Antibody variants against TsaE

The antibody covered a surface of helices and loops on TsaE, a tRNA threonylcarbamoyladenosine biosynthesis protein from Verrucomicrobiales. This surface combined an acidic stretch, a loop of mixed charge and a small nonpolar patch. All structures and binding changes described here were computed, and none was measured.

Target sequence: MQQLFPIEIHSAEAMKDFGSSLAKQLRSGDILALIGDLGAGKTQLTQGIASALGRTDAVTSPTFALVNEYKDCAPELIHFDWYRMERPEELLAIGWEDYLERDAILVIEWPDRFPEMIPAGSHCIHIEHLESGRRLSYAQA

Starting Fv, heavy and light variable domains: VH: QVQLVQSGAEVKKPGSSVKVSCKASGGTFTRNKIHWVRQAPGQGLEWIGRISPRSGRTNYNQKFKGRATITADKSTSTAYMELSSLRSEDTAVYYCARRGDERSNYFDYWGQGTLVTVSS VL: QIQLTQSPSSLSASVGDRVTITCSASSSDIPIYWYQQKPGKAPKAWIYYNSNLASGVPSRFSGSGSGTDYTLTISSLQPEDFATYYCQQLDEEPSTFGGGTKVEIK

A model of the two together, with the target as the first chain:
């Protein structure tokens, strides 16, 4: 995992390709926390991951739905967007603790909304804007 | 190489309890859920429950809720299943199985089985 | 909870025969797993996610299905295929197994 970073990415297709490389490092029970501003490429990265796990349909951020379950992925991929939540109690109300027990890979957009809710051992990816492209860096929670 | 080694066969009287152990080696114990499955003589497979060793959280088949207790000891990499108020229909081979965390994620390693015989 | 109904419960066939075992689920479009069990031994994973062969499984085995109906097929039955086959779902807890199909060689 850590050996893939840091990396600079200069197109949407390269972001999706990197997502496919990440998927090879991910296993059921892994949590990926994507930290970056609007338009940083979080959903494009998630599309690359999902495609490598077997999904053929589009991936969109679950900004209003809060969670999307991609059961056509192997392992299952569960995609969260915390952006619109105001308090951690809302995350608990959608069954967050039950999702943590799923035999699935979890991807979280906007995890810095509730840093205290990021599980220990999560793979945190920071996506920074550059003049031309993005820089992705890695830290483990 | 991952391996699950179970405790030996037991003969029990009705009304008593049994506790079967399942020691894991060759992997990271806290990474994988441990499931318990039984098979009565000449019968099919029946899921009892599972534990997440990382969190200690369990879930049980409702049929066994109140009689089955599944625990894990991280320091010894060992899971346990205790079944109380035993009766003759509890005679079975009891298996522990690990759910794989690879893309296939089936029960990838099984213990050898523990025969529990309940007779008066 | 999701119920799995296997059929037939047993069958006898000759070496070289094509054998099909079915598994009907009470819920639609769930991943089905198949296990082979020989007498006195723990089950072994055989097919995962409906159609993928586990490591070391001979290519004469195949899996298929969608919706509620799933199959395990042996294209040319061999003597070592004598076993009981179980379907399983892991989509929700409690996990459930089909009743098993015992394959006997004539």
């Amino acid at each position: 995992m850590q050996q893939l970073f840091p990396i600079e990415i200069h197109s949407a297709e390269a972001m999706k390709d990197f997502g496919s490389s990440l998927a090879k490092q991910l296993r059921s029970g892994d949590i990926l926390a994507l930290i970056g501003d609007l338009g940083a490429g979080k959903t494009q990265l998630t599309q690359g991951i999902a495609s490598a796990l077997g999904r053929t349909d589009a991936v969109t951020s679950p900004t209003f739905a809060l969670v999307n379950e991609y059961k056509d992925c192997a392992p299952e991929l569960i995609h969260f967007d915390w952006y619109r939540m105001e308090r951690p109690e809302e995350l608990l109300a959608i069954g967050w603790e039950d999702y943590l027990e799923r035999d699935a890979i979890l991807v979280i957009e906007w995890p810095d909304r509730f840093p205290e809710m990021i599980p220990a051992g999560s793979h945190c990816i920071h996506i920074e804007h550059l003049e031309s492209g993005r820089r992705l860096s890695y830290a483990q929670a | 190489q991952v391996q699950l080694v179970q405790s030996g066969a037991e003969v029990k009287k009705p009304g008593s309890s049994v506790k079967v152990s399942c020691k894991a080696s060759g992997g990271t114990f806290t990474r994988n859920k441990i499931h318990w499955v039984r098979q009565a003589p000449g019968q099919g497979l029946e899921w009892i429950g599972r534990i997440s060793p990382r969190s200690g959280r369990t879930n049980y088949n409702q049929k066994f809720k109140g009689r089955a207790t599944i625990t894990a000891d991280k320091s010894t990499s060992t899971a346990y299943m205790e079944l109380s108020s035993l009766r003759s229909e509890d005679t079975a081979v009891y298996y522990c199985a690990r759910r794989g965390d690879e893309r296939s994620n089936y029960f990838d390693y099984w213990g050898q089985g523990t025969l529990v015989t309940v007779s008066s | 909870q999701i119920q799995l109904t296997q059929s037939p419960s047993s069958l006898s066939a000759s070496v070289g025969d094509r054998v099909t075992i079915t598994c009907s689920a009470s819920s639609s479009d769930i991943p089905i797993y198949w296990y082979q069990q020989k007498p006195g031994k723990a089950p072994k994973a055989w097919i995962y996610y409906n159609s993928n062969l586990a490591s070391g499984v001979p290519s004469r085995f195949s899996g298929s299905g969608s919706g509620t109906d799933y199959t395990l097929t042996i294209s040319s039955l061999q003597p070592e295929d004598f076993a009981t086959y179980y379907c399983q779902q892991l989509d929700e807890e409690p996990s459930t197994f089909g009743g098993g199909t015992k394959v006997e060689i004539k």

Residues were numbered sequentially along each chain, without an antibody numbering scheme. In the starting model, heavy K33, R50, R57 and R99 formed salt bridges along the acidic stretch of target D98, E101 and D103, while heavy S52 and S55 hydrogen-bonded to target E101. Heavy R31 and D101 met the loop carrying target R27, S28 and D30. Heavy R103 and light Y49 rested on the nonpolar patch formed by target A74 and P75.

Round 1. Heavy K33N, in CDR-H1, was predicted to impair binding relative to the starting design. The lysine had lain against target D103, formed a salt bridge with it and hydrogen-bonded to the backbone of target E101. The variant could not be placed reliably, but a shorter, neutral asparagine probably lacked the reach and charge for this role.

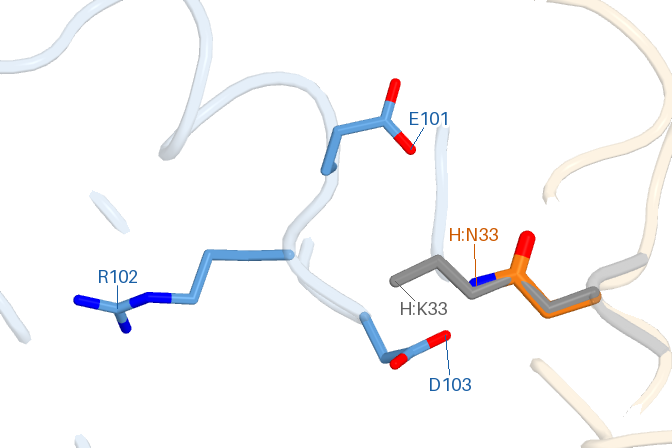
Heavy K33N is overlaid on the earlier pose near target E101, R102 and D103, with the old side chain gray, the new one orange and the target's residues blue. In every panel, a dashed line is a polar contact in that particular model; a bond that most other predictions lack is treated as absent in the text.

Round 2. With heavy K33R, predicted affinity was lower than at the start, and no dependable binding mode emerged. Arginine kept the positive charge, so charge alone seemed insufficient. Its broad, flat guanidinium may have fitted poorly where the compact lysine amine had linked target D103 and the backbone of target E101.

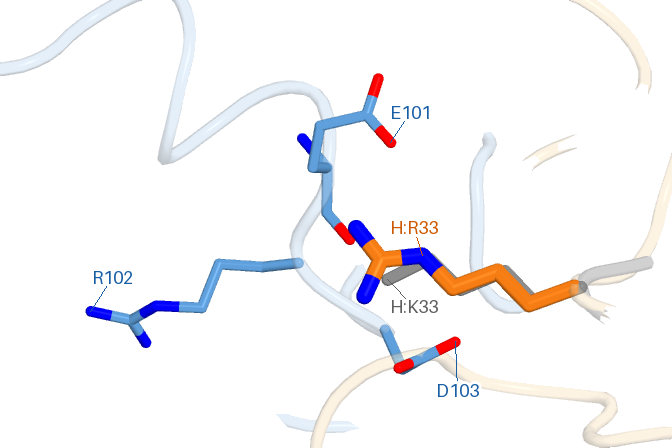
Heavy K33R is laid onto the earlier pose beside target E101, R102 and D103.

Round 3. Heavy N32Y was expected to hurt. This CDR-H1 asparagine had made no lasting contact with the target, and the variant's placement was uncertain, so the contacts did not explain the result.

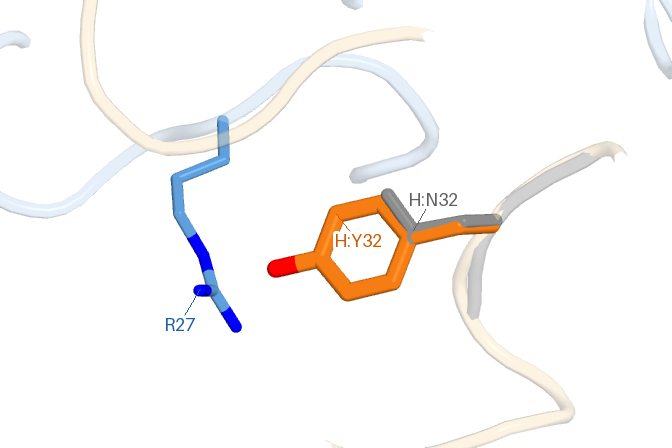
Heavy N32Y is superimposed on the earlier pose, with target R27 drawn.

Round 4. Heavy S55Y, in CDR-H2, was predicted to destabilize the complex. The serine had hydrogen-bonded to target E101. Tyrosine also offered a hydroxyl, but at the far end of a bulky ring, probably too distant to serve the same purpose. Its own contacts remained unresolved.

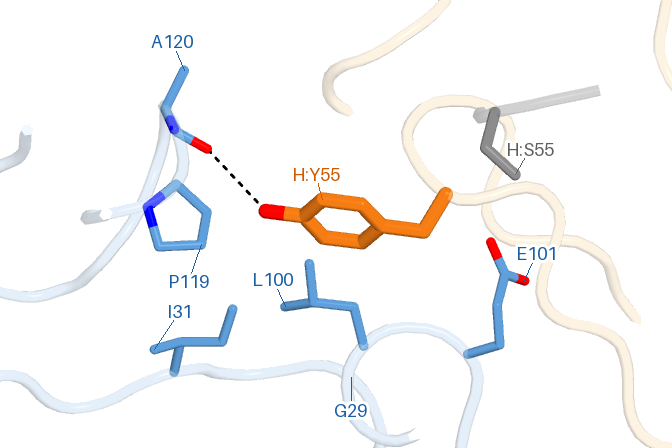
Heavy S55Y is shown with target G29, I31, L100, E101, P119 and A120.

Round 5. The light E93Y variant was expected to be a weaker binder than the start. The CDR-L3 glutamate had no consistent partner on the target, and the variant gave no trustworthy pose, leaving the cause unclear.

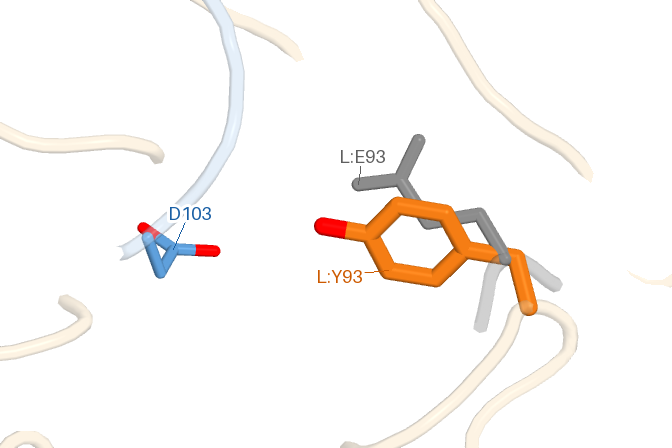
Light E93Y is shown with target D103.

Round 6. Heavy R103L, in CDR-H3, was predicted to impair binding. The arginine had rested against target A74 and P75 and hydrogen-bonded to the backbone of target A52. Leucine could supply nonpolar surface but no side-chain hydrogen bond, a plausible cost, although the model did not settle on a bound arrangement.

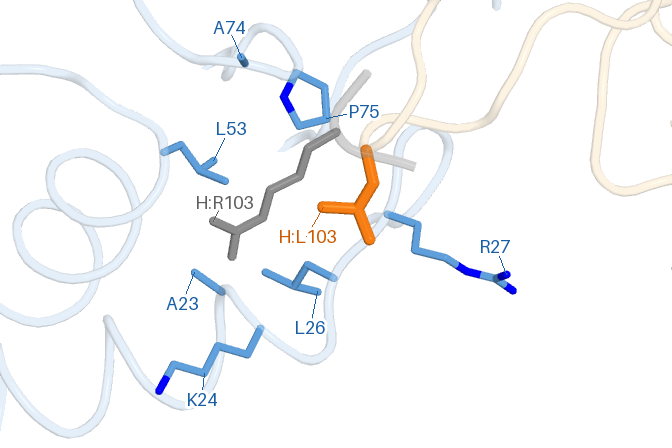
Heavy R103L is overlaid on the earlier pose among target residues including A23, L26, A74 and P75.

Round 7. Heavy R31G and heavy S52L together lowered predicted affinity. Despite lying near the like-charged target R27, heavy R31 had formed a salt bridge with target D30 and a hydrogen bond to the backbone of target S28. Heavy S52 had hydrogen-bonded to target E101. Neither replacement could make those bonds, but the pose was uncertain and the loss could not be assigned to either change.

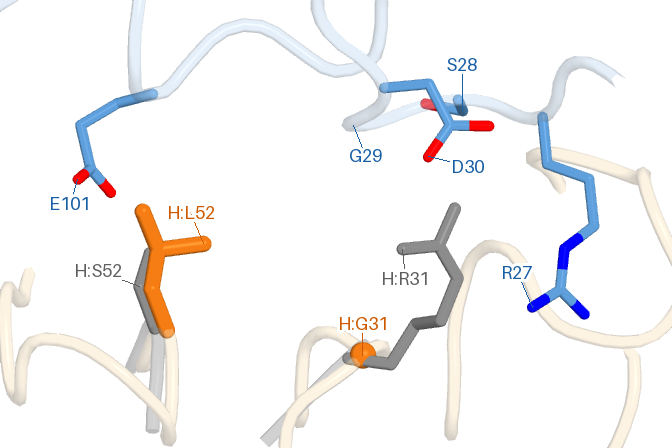
Heavy R31G and S52L are laid onto the earlier pose with target R27, S28, G29, D30 and E101.

Round 8. For heavy R103Q, the expectation was a weaker binder. Glutamine could still donate hydrogen bonds, but may have been too short to reach the backbone of target A52 while covering target A74 and P75, as arginine had. No reliable pose was available to check this.

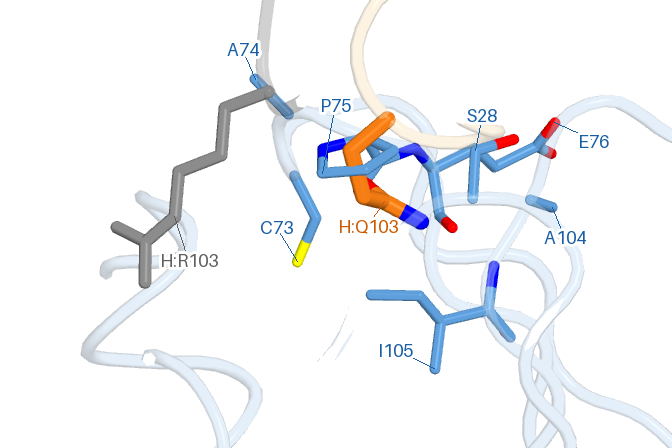
Heavy R103Q is superimposed on the earlier pose near target residues including S28, C73, A74 and P75.

Round 9. Combining heavy R31T with heavy R99Y was predicted to destabilize the complex. Heavy R31 had paired with target D30, while heavy R99 in CDR-H3 had lain against target D103 and formed a salt bridge with it. Removing these charges was a likely cause, though the changes were not separated and the new contacts were undetermined. The start remained the best design so far.

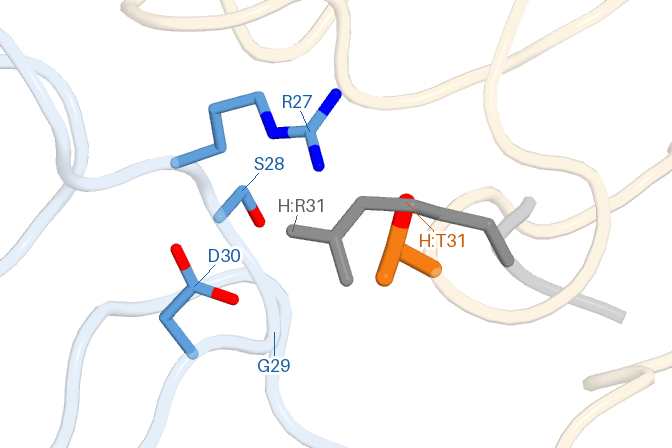
Heavy R31T is shown with target R27, S28, G29 and D30.

Round 10. Light P31K, in CDR-L1, was predicted to improve binding greatly. Proline had made no steady contact, whereas lysine hydrogen-bonded to the backbone of target K71 and C73 and leaned on target A74. Its long, flexible chain apparently brought an amine to exposed carbonyl oxygens, giving the light chain a further anchor. The change was carried forward.

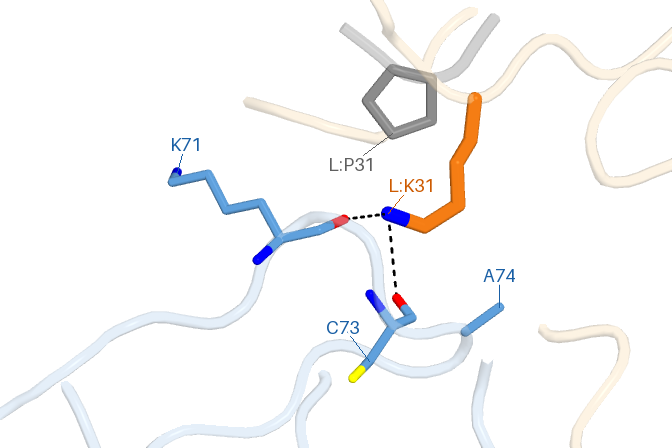
Light P31K is shown with target K71, C73 and A74.

Round 11. Heavy K33A and heavy R57K, added to the design carrying light K31, gave a much lower predicted affinity. Alanine could not reproduce the lysine's bonds to target D103 and the backbone of target E101. Heavy R57 in CDR-H2 had formed a salt bridge with target D98 and lain against target E101, and its replacement kept the charge but altered the shape. The variant had no clear pose, and each change's share was unknown.

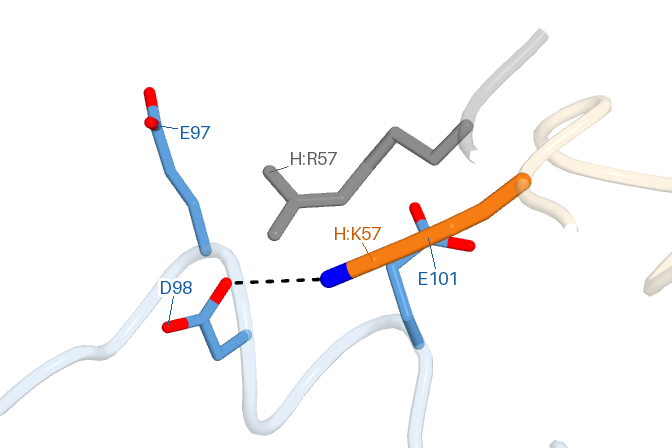
Heavy R57K is shown with target E97, D98 and E101.

Round 12. Heavy K33Q was expected to hurt badly compared with the best design so far. Glutamine offered more reach than asparagine, yet still no charge to pair with target D103. Although this variant also eluded reliable placement, the replacements at this position together suggested that both the charge and the shape of lysine mattered.

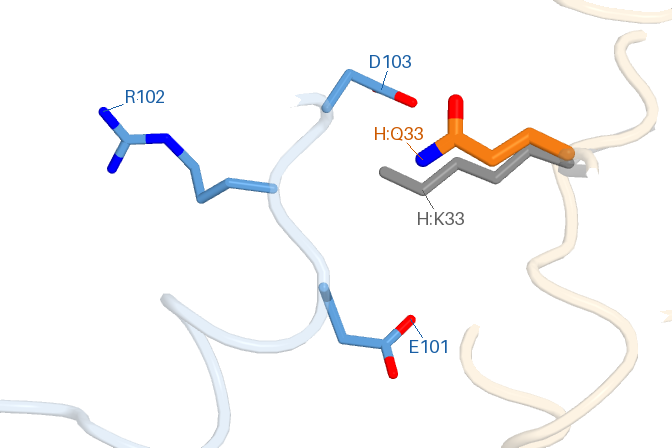
Heavy K33Q is overlaid on the earlier pose beside target E101, R102 and D103.

Round 13. Heavy S52N, in CDR-H2, was predicted to stabilize the complex. Asparagine kept the hydrogen bond to target E101 and also fitted against that residue. The salt bridge from heavy R50 to target E101, present at the start but absent from the preceding best design, returned. A somewhat larger polar side chain seemed to fill the space around the glutamate better, and it was kept alongside light K31.

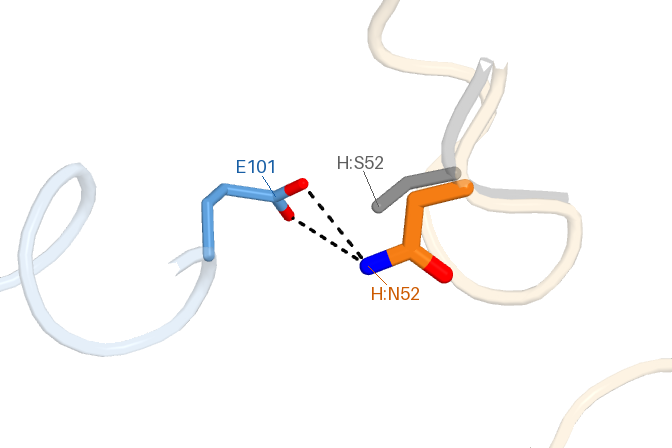
Heavy S52N is shown with target E101.

Round 14. Heavy R54W with heavy R103Q was expected to give a weaker binder than the best design so far. Neither arginine nor tryptophan at heavy position 54 held a steady contact. At heavy position 103, glutamine exchanged the backbone hydrogen bond to target A52 for one to target A23 and no longer rested on target P75. That lost packing may have contributed, consistent with round 8, but an effect of the tryptophan could not be excluded.

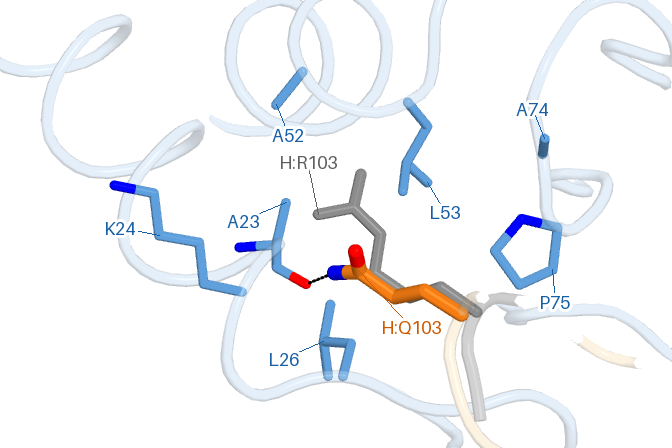
Heavy R103Q is shown among target residues including A23, A52, A74 and P75.

Round 15. With heavy E102D and heavy R103H, both in CDR-H3, predicted affinity was higher. Histidine stayed against target P75 and hydrogen-bonded to the backbone of target A23 and L26 in place of target A52. At heavy position 102, glutamate had only grazed target R27, and aspartate lightly brushed target R27 and P75. A ring able both to pack and to hydrogen-bond plausibly suited this spot, but neither change was tested alone. Both were carried forward.

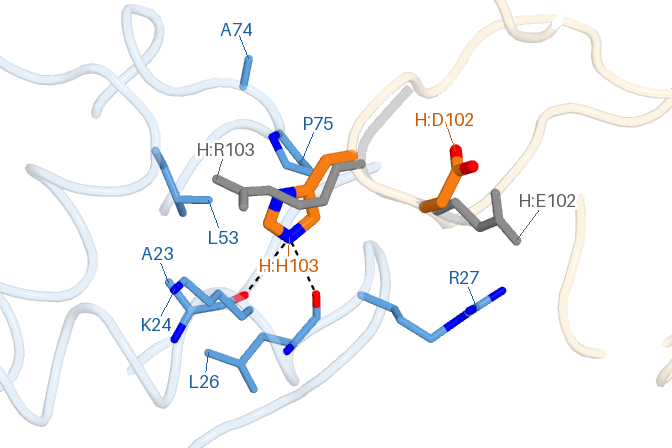
Heavy E102D and R103H are shown among target residues including A23, L26, R27 and P75.

Round 16. Heavy N105P was predicted to impair binding severely. The asparagine had made only glancing contact with target S28, P75 and D103, and proline made none that lasted. Elsewhere, heavy R31 lost its bonds to target S28 and D30, and heavy D101 lost its salt bridge with target R27. New hydrogen bonding from heavy D102 to target S28, and contact between heavy R57 and target E97, did not compensate. Proline's constrained backbone may have reshaped CDR-H3 and disturbed its neighbors.

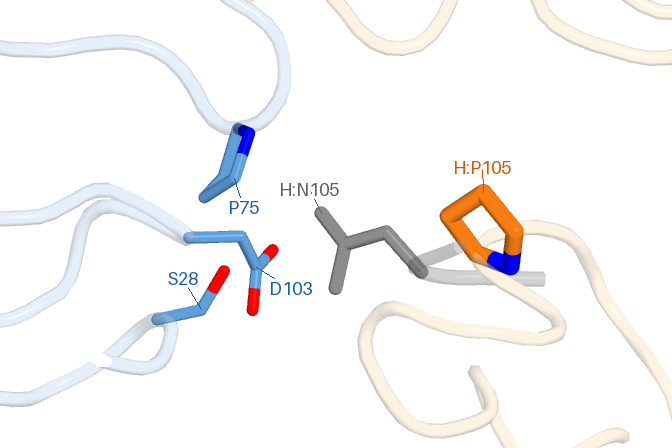
Heavy N105P is shown with target S28, P75 and D103.

The best design overall came from round 15 and carried light P31K with heavy S52N, E102D and R103H. It was expected to be a far stronger binder than the start, and its interface was modelled with confidence.

Final sequence: VH: QVQLVQSGAEVKKPGSSVKVSCKASGGTFTRNKIHWVRQAPGQGLEWIGRINPRSGRTNYNQKFKGRATITADKSTSTAYMELSSLRSEDTAVYYCARRGDDHSNYFDYWGQGTLVTVSS VL: QIQLTQSPSSLSASVGDRVTITCSASSSDIKIYWYQQKPGKAPKAWIYYNSNLASGVPSRFSGSGSGTDYTLTISSLQPEDFATYYCQQLDEEPSTFGGGTKVEIK

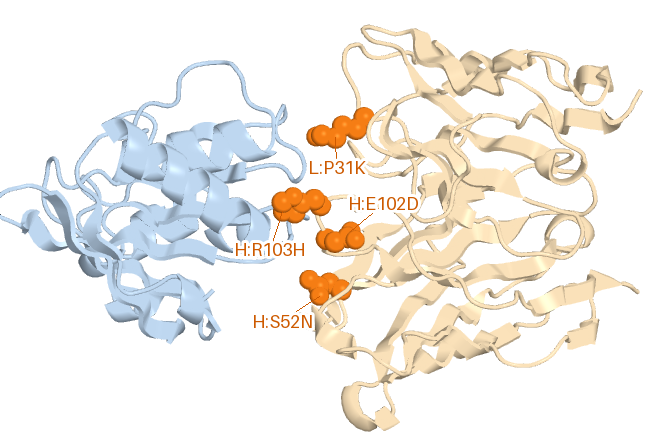
The whole final complex is shown with the target pale blue, the binder pale orange and the side chains that differ from the start as orange spheres.

Along the target's acidic stretch, the predictions favored positive charges and compact hydrogen-bond donors. Heavy K33 and R99 paired with target D103, and lysine was preferred at heavy position 33 even over arginine. Heavy R50, N52 and S55 surrounded target E101, with asparagine preferred to serine at position 52. Heavy R57 paired with target D98, and heavy R54 reached the backbone of target L100 in the final model.

Elsewhere, the predictions favored side chains that combined packing with hydrogen bonds to the target's backbone. The clearest case was light K31, which reached target K71 and C73 and joined light Y49 against target A74. Heavy H103, introduced with heavy D102, played a similar role at target A23, L26 and P75. Heavy R31 and D101 supplied complementary charges for target D30 and R27 and bonded to the backbone of target S28.

The predictions argued against replacing heavy K33, removing the charges facing target acids, or putting tyrosine at heavy position 55, leucine or glutamine at heavy 103, or proline at heavy 105. Tyrosine was also disfavored at heavy 32 and light 93, so a position without steady target contacts was not necessarily free to change.